Shaping a nanobody against a Fervidicoccus fontis protein

The starting design is a nanobody modelled with all three CDR loops against the phenylacetic acid degradation protein of Fervidicoccus fontis. Every structure and verdict on binding here is a computed prediction, not a measurement.

Target sequence: MSEAINKSEIREKIIEALKGVYDPEIPVNIYDLGLIYEIQVNDDMSVYIRMGLTTPFCPMVSSIVSVVEEEVEKKLSSLGFKKVYVDIDISKPWSAKMITKEGREQLKSIYGYDIVEEMIKREEEMMSSEKT

Starting nanobody: QVQLVESGGGLVQAGGSLRLSCAASGITVKLYTMAWYRQDPGKQRALVARIYILGSLEYDDSVKGRFTISRDNAKNTVHLQMNSLKPEDTAVYYCNAYLKPLLENYWGQGTQVTVSS

Co-folded model of the target and the binder:
Amino acid sequence: MSEAINKSEIREKIIEALKGVYDPEIPVNIYDLGLIYEIQVNDDMSVYIRMGLTTPFCPMVSSIVSVVEEEVEKKLSSLGFKKVYVDIDISKPWSAKMITKEGREQLKSIYGYDIVEEMIKREEEMMSSEKT
Amino acid sequence: QVQLVESGGGLVQAGGSLRLSCAASGITVKLYTMAWYRQDPGKQRALVARIYILGSLEYDDSVKGRFTISRDNAKNTVHLQMNSLKPEDTAVYYCNAYLKPLLENYWGQGTQVTVSS
């Protein structure tokens, strides 16, 4: 009973749930921060999510993972989904370049200027000094 | 110019209470991760309590249930309510403001808390 239309609709609902989950130190949801690397909707009515962190030693990681699992499971419970698996992937450092256009505009609205442009500039300056 | 000014420290007997205040200027406290740290002589500053931008809280285990951090966005202040004080709570307490996106870190000058037996 796999339906192509349903998978696209389910993926959109998962993204909607993820947009309700926020980073504790950067006031943008985790999806618009660019922290969601993979969303897999399985035929067995399970979901797999691979995500990163803005800092690899975040003390809030367990709390963030629990909220992600809870919000996605709640969003999909009426559709028969049972299990959400979340894996944390810190193999590559997060960069402000990963922030979506919407996230960038939200941060601009909150801070009153294009703070993401400044974040990227400072990241590039650090990479330059490391190289030389 | 960013300035954090602590107040409310002093001498208090064990079992007493103090309320520390941090008045901020040059920043808006609701846009920063705000924290209280303590410093013992010859040691690095250690986290006591933190309030994140969206309101979640973090406490050192030694103060859990006794101290409460809070933020007053209208007054642009942060507070540390210190109850059931013990002599080991004696330290200089610092207000800290952290802007994670730009790695900006600001400190107050500190306020002495002394708890006598």
């Amino acid at each position: 009973m796999s339906e192509a239309i349903n998978k696209s609709e389910i993926r959109e609902k998962i993204i909607e749930a993820l947009k309700g989950v926020y980073d504790p130190e950067i006031p943008v949801n985790i999806y618009d921060l660019g922290l969601i690397y993979e969303i897999q909707v399985n035929d067995d009515m399970s979901v797999y999510i691979r995500m990163g962190l803005t800092t690899p030693f975040c003390p809030m990681v367990s709390s963030i993972v629990s909220v992600v699992e809870e919000e996605v499971e709640k969003k999909l419970s009426s559709l028969g989904f049972k299990k959400v698996y979340v894996d944390i992937d810190i193999s590559k450092p997060w960069s402000a370049k990963m922030i979506t256009k919407e996230g960038r505009e939200q941060l601009k609205s909150i801070y009153g200027y294009d703070i993401v442009e400044e974040m990227i500039k400072r990241e590039e300056e650090m990479m330059s000094s490391e190289k030389t | 110019q960013v300035q954090l000014v602590e107040s409310g420290g002093g001498l208090v007997q064990a079992g007493g209470s103090l309320r520390l205040s941090c008045a901020a200027s040059g920043i808006t406290v609701k846009l920063y991760t705000m924290a209280w740290y303590r410093q013992d002589p010859g040691k690095q500053r250690a986290l006591v309590a933190r309030i994140y931008i969206l309101g979640s809280l973090e406490y050192d285990d030694s103060v859990k249930g006794r101290f409460t951090i809070s933020r007053d966005n209208a007054k642009n202040t942060v507070h540390l309510q210190m109850n059931s004080l013990k002599p080991e709570d004696t330290a200089v307490y610092y207000c800290n403001a952290y802007l994670k996106p730009l790695l900006e870190n600001y400190w107050g000058q500190g306020t002495q808390v002394t708890v006598s037996s």

Residues are numbered sequentially along each chain, not by an antibody scheme. In the binder's CDR2, Y52, I53 and L54 cover a target loop containing Y22, P24, E25 and P27. Binder L31 in CDR1 and L99 in CDR3 both rest on the target's helical Y111. Further along CDR3, P101 and L102 meet target I115 and M119, while K100 and E104 form salt bridges with target E25 and R122, respectively.

What does L99→V do in the binder's CDR3? It is strongly disfavored by the calculation. The leucine lies against target Y111, whereas the valine design finds no reliable placement. A shorter side chain may be unable to reach the ring. The starting design remains the running best.

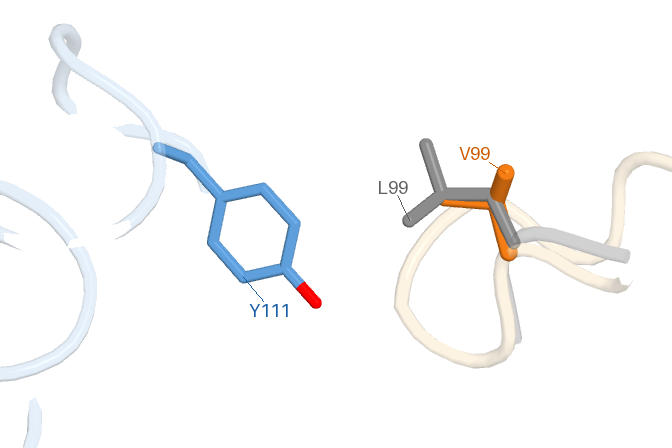
L99→V beside target Y111, with the old side chain gray, the new one orange and target residues blue. Dashes in these pictures mark polar contacts in a single prediction; the text counts only contacts that most of the models share.

How does the binder fare with I53→D/L99→G? The pair is predicted to be severely damaging. It removes the hydrophobic side chains that meet target P27 and Y111, and the model cannot settle on a complex. The added charge, the missing leucine or both could be responsible.

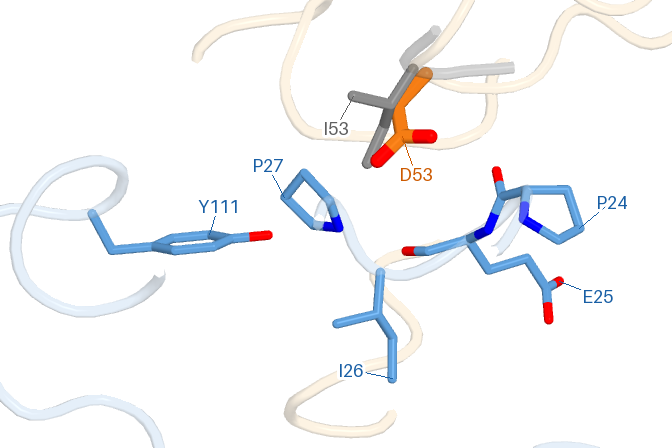
I53→D with target P24, E25, I26, P27 and Y111.

What about L31→D/Y52→S? The calculation heavily disfavors this design. Binder L31 originally touches target Y111, and Y52 spans target P24, E25 and M60. With small polar replacements, no dependable arrangement emerges, plausibly because too much nonpolar surface is gone.

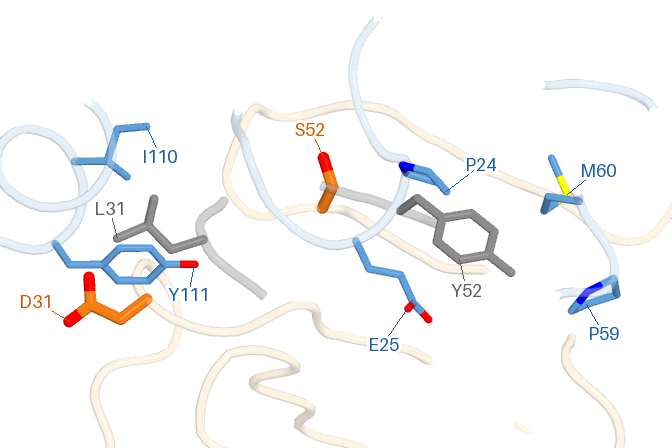
L31→D/Y52→S with target P24, E25, P59, M60, I110 and Y111.

What happens with L54→D in CDR2? The modelled interface improves, and this design becomes the running best. The leucine leans on target Y22, while the aspartate sits against target P24 and makes a backbone-to-backbone hydrogen bond with it. Elsewhere, binder T33 gains a hydrogen bond to target E25 and binder E58 reaches target P59, although the salt bridge from binder K100 disappears. Because the bond at position 54 uses the main chain, the benefit may come from how the loop settles more than from the charge.

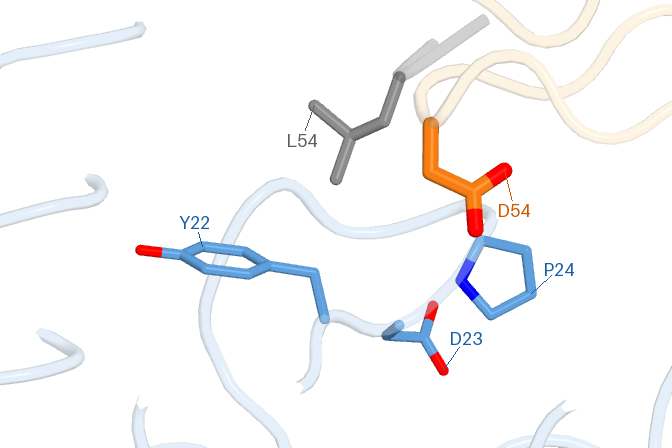
L54→D beside target Y22, D23 and P24.

With D54 in place, how does I53→S/Y98→N compare? It is predicted to be very damaging. In the running best, binder I53 contacts target E25 and P27 and shares a backbone hydrogen bond with target P24, while binder Y98 also lies against E25. The new design cannot be placed with confidence, so which loss matters more is unclear.

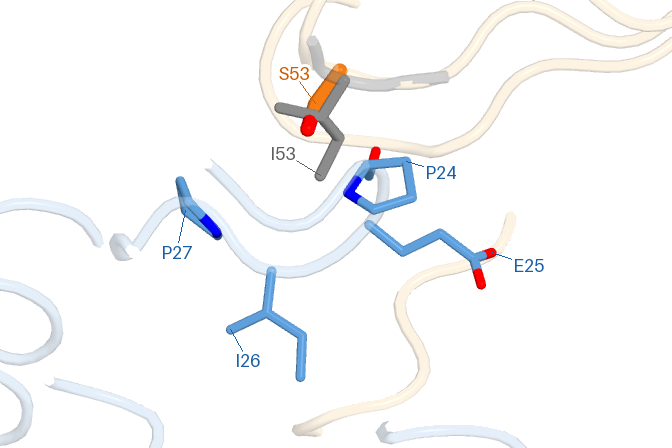
I53→S, laid onto the earlier design's pose, with target P24, E25, I26 and P27.

What is the effect of E58→D in CDR2? It is predicted to be tolerated, with no real gain, and is not kept. The glutamate touches target P59, but the shorter aspartate has no consistent partner. This suggests that an acidic side chain contributes little here.

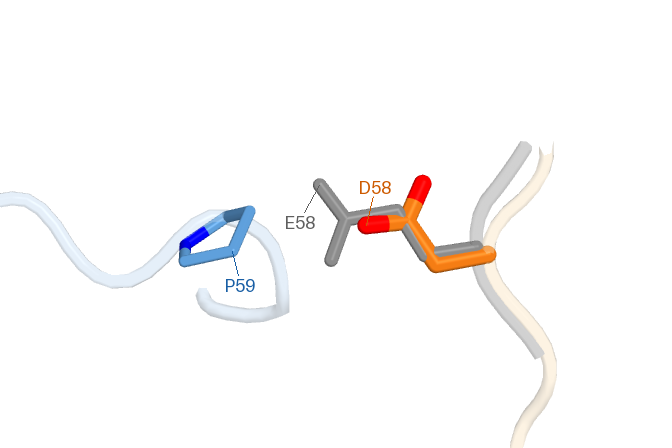
E58→D beside target P59.

Where does T28→P/E58→L lead? It is favored by the calculation, and both changes are carried forward. Binder L58 keeps the contact with target P59 and adds M60, two nonpolar partners that should suit leucine better than glutamate. Position 28, in CDR1, has no lasting contact before or after. The leucine is the more visible explanation, but an effect of proline on loop shape cannot be excluded.

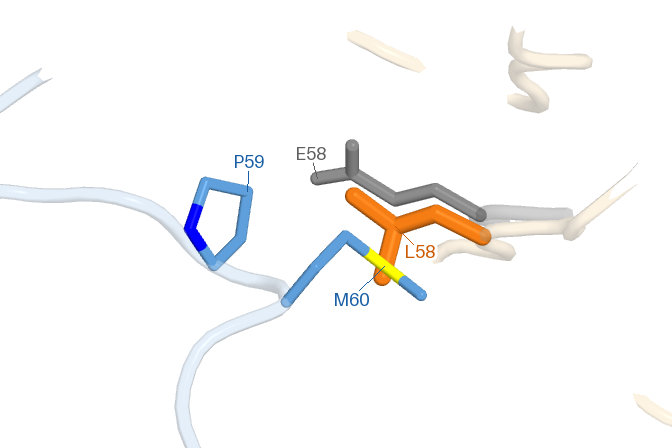
E58→L with target P59 and M60.

How is L31→F/L58→T received? The modelled interface deteriorates. Binder F31 retains target I110 and Y111, adding contact with P27 and a backbone hydrogen bond to Y111. Binder T58, however, loses target P59 and only grazes M60. That loss may outweigh the gains, or the larger ring may carry a cost of its own.

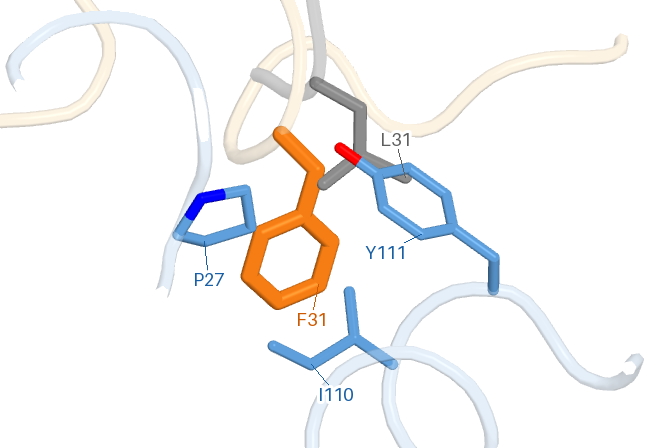
L31→F with target P27, I110 and Y111.

And L58→I on its own? The prediction is essentially unchanged, so the leucine stays. Isoleucine covers the same target residues, P59 and M60, suggesting that this patch accepts either branching pattern in a hydrophobic side chain of this size.

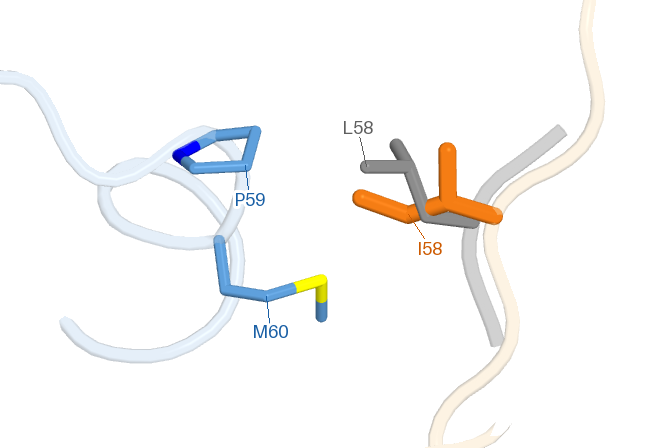
L58→I with target P59 and M60.

What comes of L57→N/L103→Y? The pair is predicted to be tolerated but offers no advantage, and is not adopted. Binder position 57 only brushes target M60 with either residue. In CDR3, Y103 meets target M126 more fully than leucine does, yet the added contact does not translate into a better design.

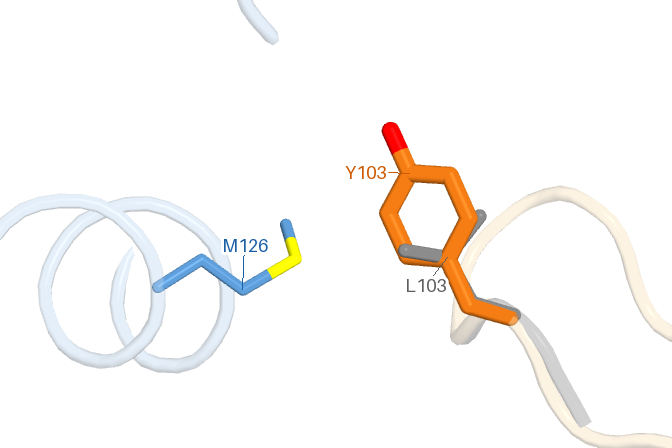
L103→Y beside target M126.

How does CDR3 respond to K100→G/L103→G? The modelled interface deteriorates sharply. In the running best, binder K100 runs along target E25, I26 and T54, hydrogen bonding to T55 and the backbone of T54. Glycine keeps only faint contact with E25 and I26. Binder position 103 trades a marginal touch on target M126 for equally marginal ones on M119 and R122. Despite some gains elsewhere, binder P101 loses target I115, L102 loses target E118, and T33 loses its bond to target E25. Besides removing the lysine's interactions, two glycines may loosen the loop.

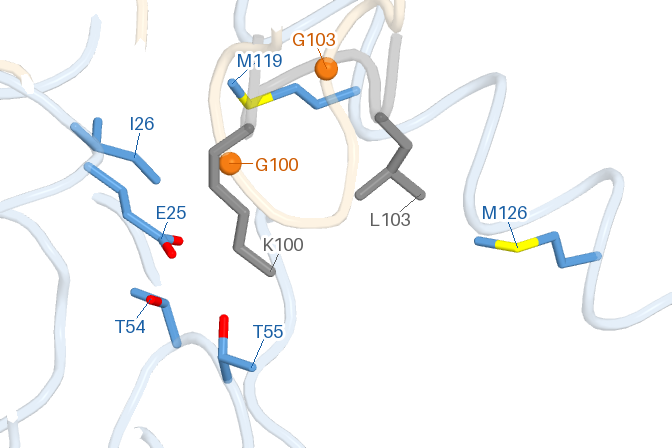
K100→G/L103→G with target E25, I26, T54, T55, M119 and M126.

What does the calculation make of Y98→L/P101→I? It strongly disfavors the pair. Binder L98 scarcely reaches target E25, where the tyrosine rests, while I101 keeps the proline's target partners I26, I115 and M119. Neighbouring binder K100 slips off target I26 and T54. Perhaps the rigid proline helps position the loop, though this design does not separate the two changes.

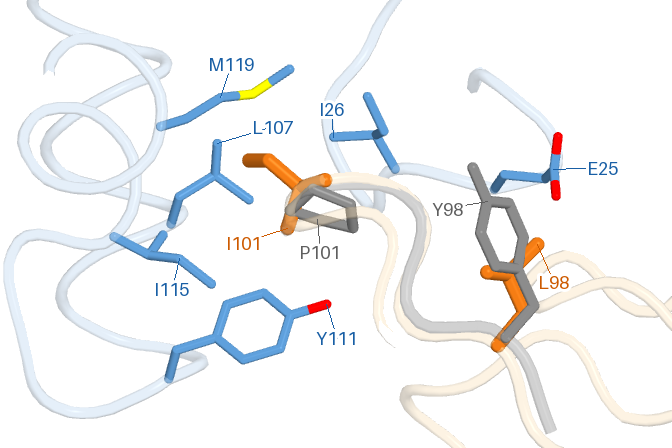
Y98→L/P101→I with target E25, I26, L107, Y111, I115 and M119.

What follows from S56→M/K100→Q? It is predicted to be damaging. Binder M56 settles against target M60 and S63, where serine only skims P24 and M60. Binder Q100 still meets target E25 and I26 but lacks the lysine's hydrogen bonds to target T54 and T55. New packing, including some by binder T33 and L103, may not make up for losing the longer, charged side chain.

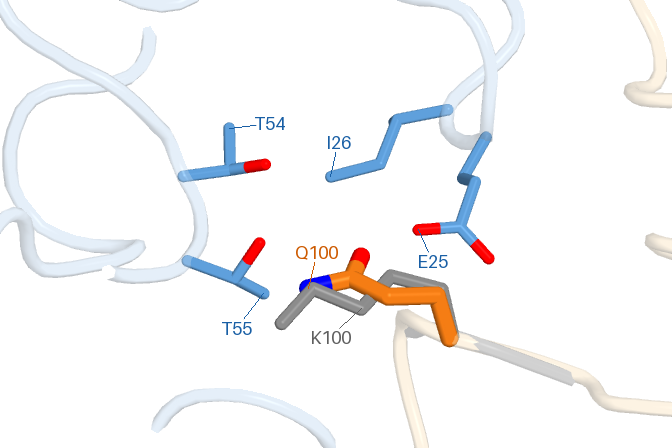
K100→Q with target E25, I26, T54 and T55.

How does Y98→T/L99→F turn out? It is predicted to be advantageous and becomes the running best. Binder T98 gives up the tyrosine's contact with target E25, while F99 extends from target Y111 to I115 and M119. An aromatic ring plausibly fills this hydrophobic helical surface better than leucine. Binder K100 exchanges its packing on target E25 and I26 for a salt bridge to E25, binder L103 closes on target M126, and binder T33 loses its hydrogen bond. The gain belongs to the two changes together.

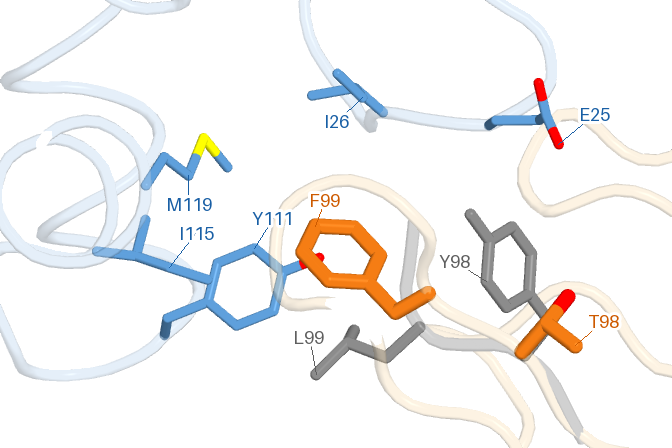
Y98→T/L99→F with target E25, I26, Y111, I115 and M119.

What if D54→L/F99→L restores two starting residues? The modelled interface deteriorates greatly. Binder L54 contacts target Y22 and P27 in place of P24, and L99 loses target I115 and M119 while hardly reaching Y111. Binder L31 also loses target I110, although L102 gains packing on target R122. The result is consistent with the earlier gains involving both positions.

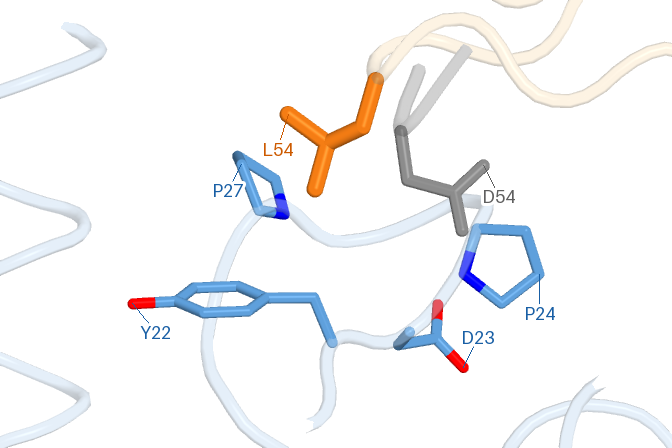
D54→L with target Y22, D23, P24 and P27.

What does L31→M do in CDR1? It is disfavored by the calculation. Leucine touches both I110 and Y111 of the target, whereas methionine keeps only Y111. Since this is a lone change, it suggests that shape matters here as well as hydrophobicity.

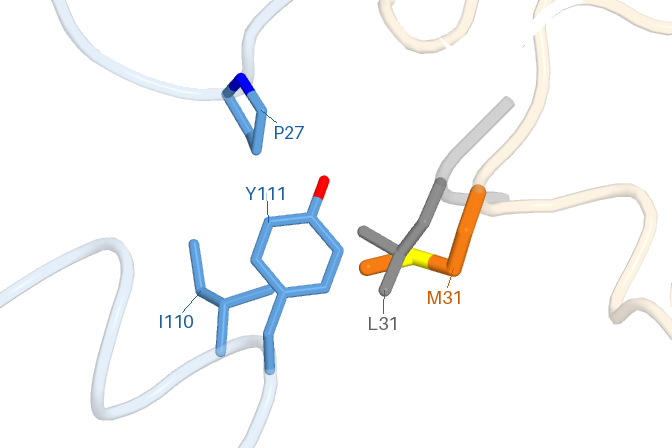
L31→M with target P27, I110 and Y111.

How about L31→I/L57→Y? This design is predicted to be highly damaging. Binder I31 holds target Y111 but loses I110, and Y57, like the leucine it replaces, only brushes target M60. The missing I110 contact echoes the methionine result, but the contacts do not explain why this setback is larger.

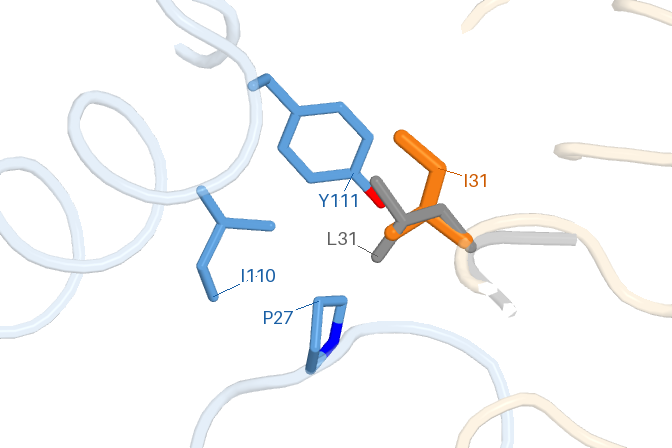
L31→I with target P27, I110 and Y111.

The best design overall carries T28→P/L54→D/E58→L/Y98→T/L99→F. The calculation favors it by a wide margin over the start and models its interface with confidence.

Its sequence is: QVQLVESGGGLVQAGGSLRLSCAASGIPVKLYTMAWYRQDPGKQRALVARIYIDGSLLYDDSVKGRFTISRDNAKNTVHLQMNSLKPEDTAVYYCNATFKPLLENYWGQGTQVTVSS

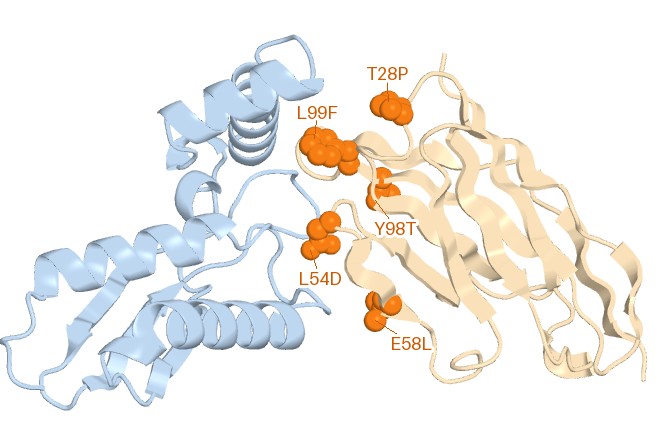
The whole final complex, with the target pale blue, the binder pale orange and the side chains that differ from the start as orange spheres.

What, then, does this target want from a binder? On its helices, the predictions favor well-fitted hydrophobic side chains. These are leucine at binder position 31 against target I110 and Y111, phenylalanine at 99 (introduced with T98) across target Y111, I115 and M119, and binder P101, L102 and L103 continuing the cover toward target M126. On the target's loops, they favor keeping binder Y52 and I53 over target P24 to P27, aspartate at 54 beside target P24, and lysine at 100 paired with target E25. Leucine or isoleucine suits position 58, near target P59.

The predictions argue against valine at binder position 99 and methionine at 31. On the less direct evidence of paired changes, they also discourage small polar residues at 31, 52 and 53, threonine at 58, and replacing K100 or P101. Extra contact at binder positions 56 and 103 does not by itself signal stronger predicted binding.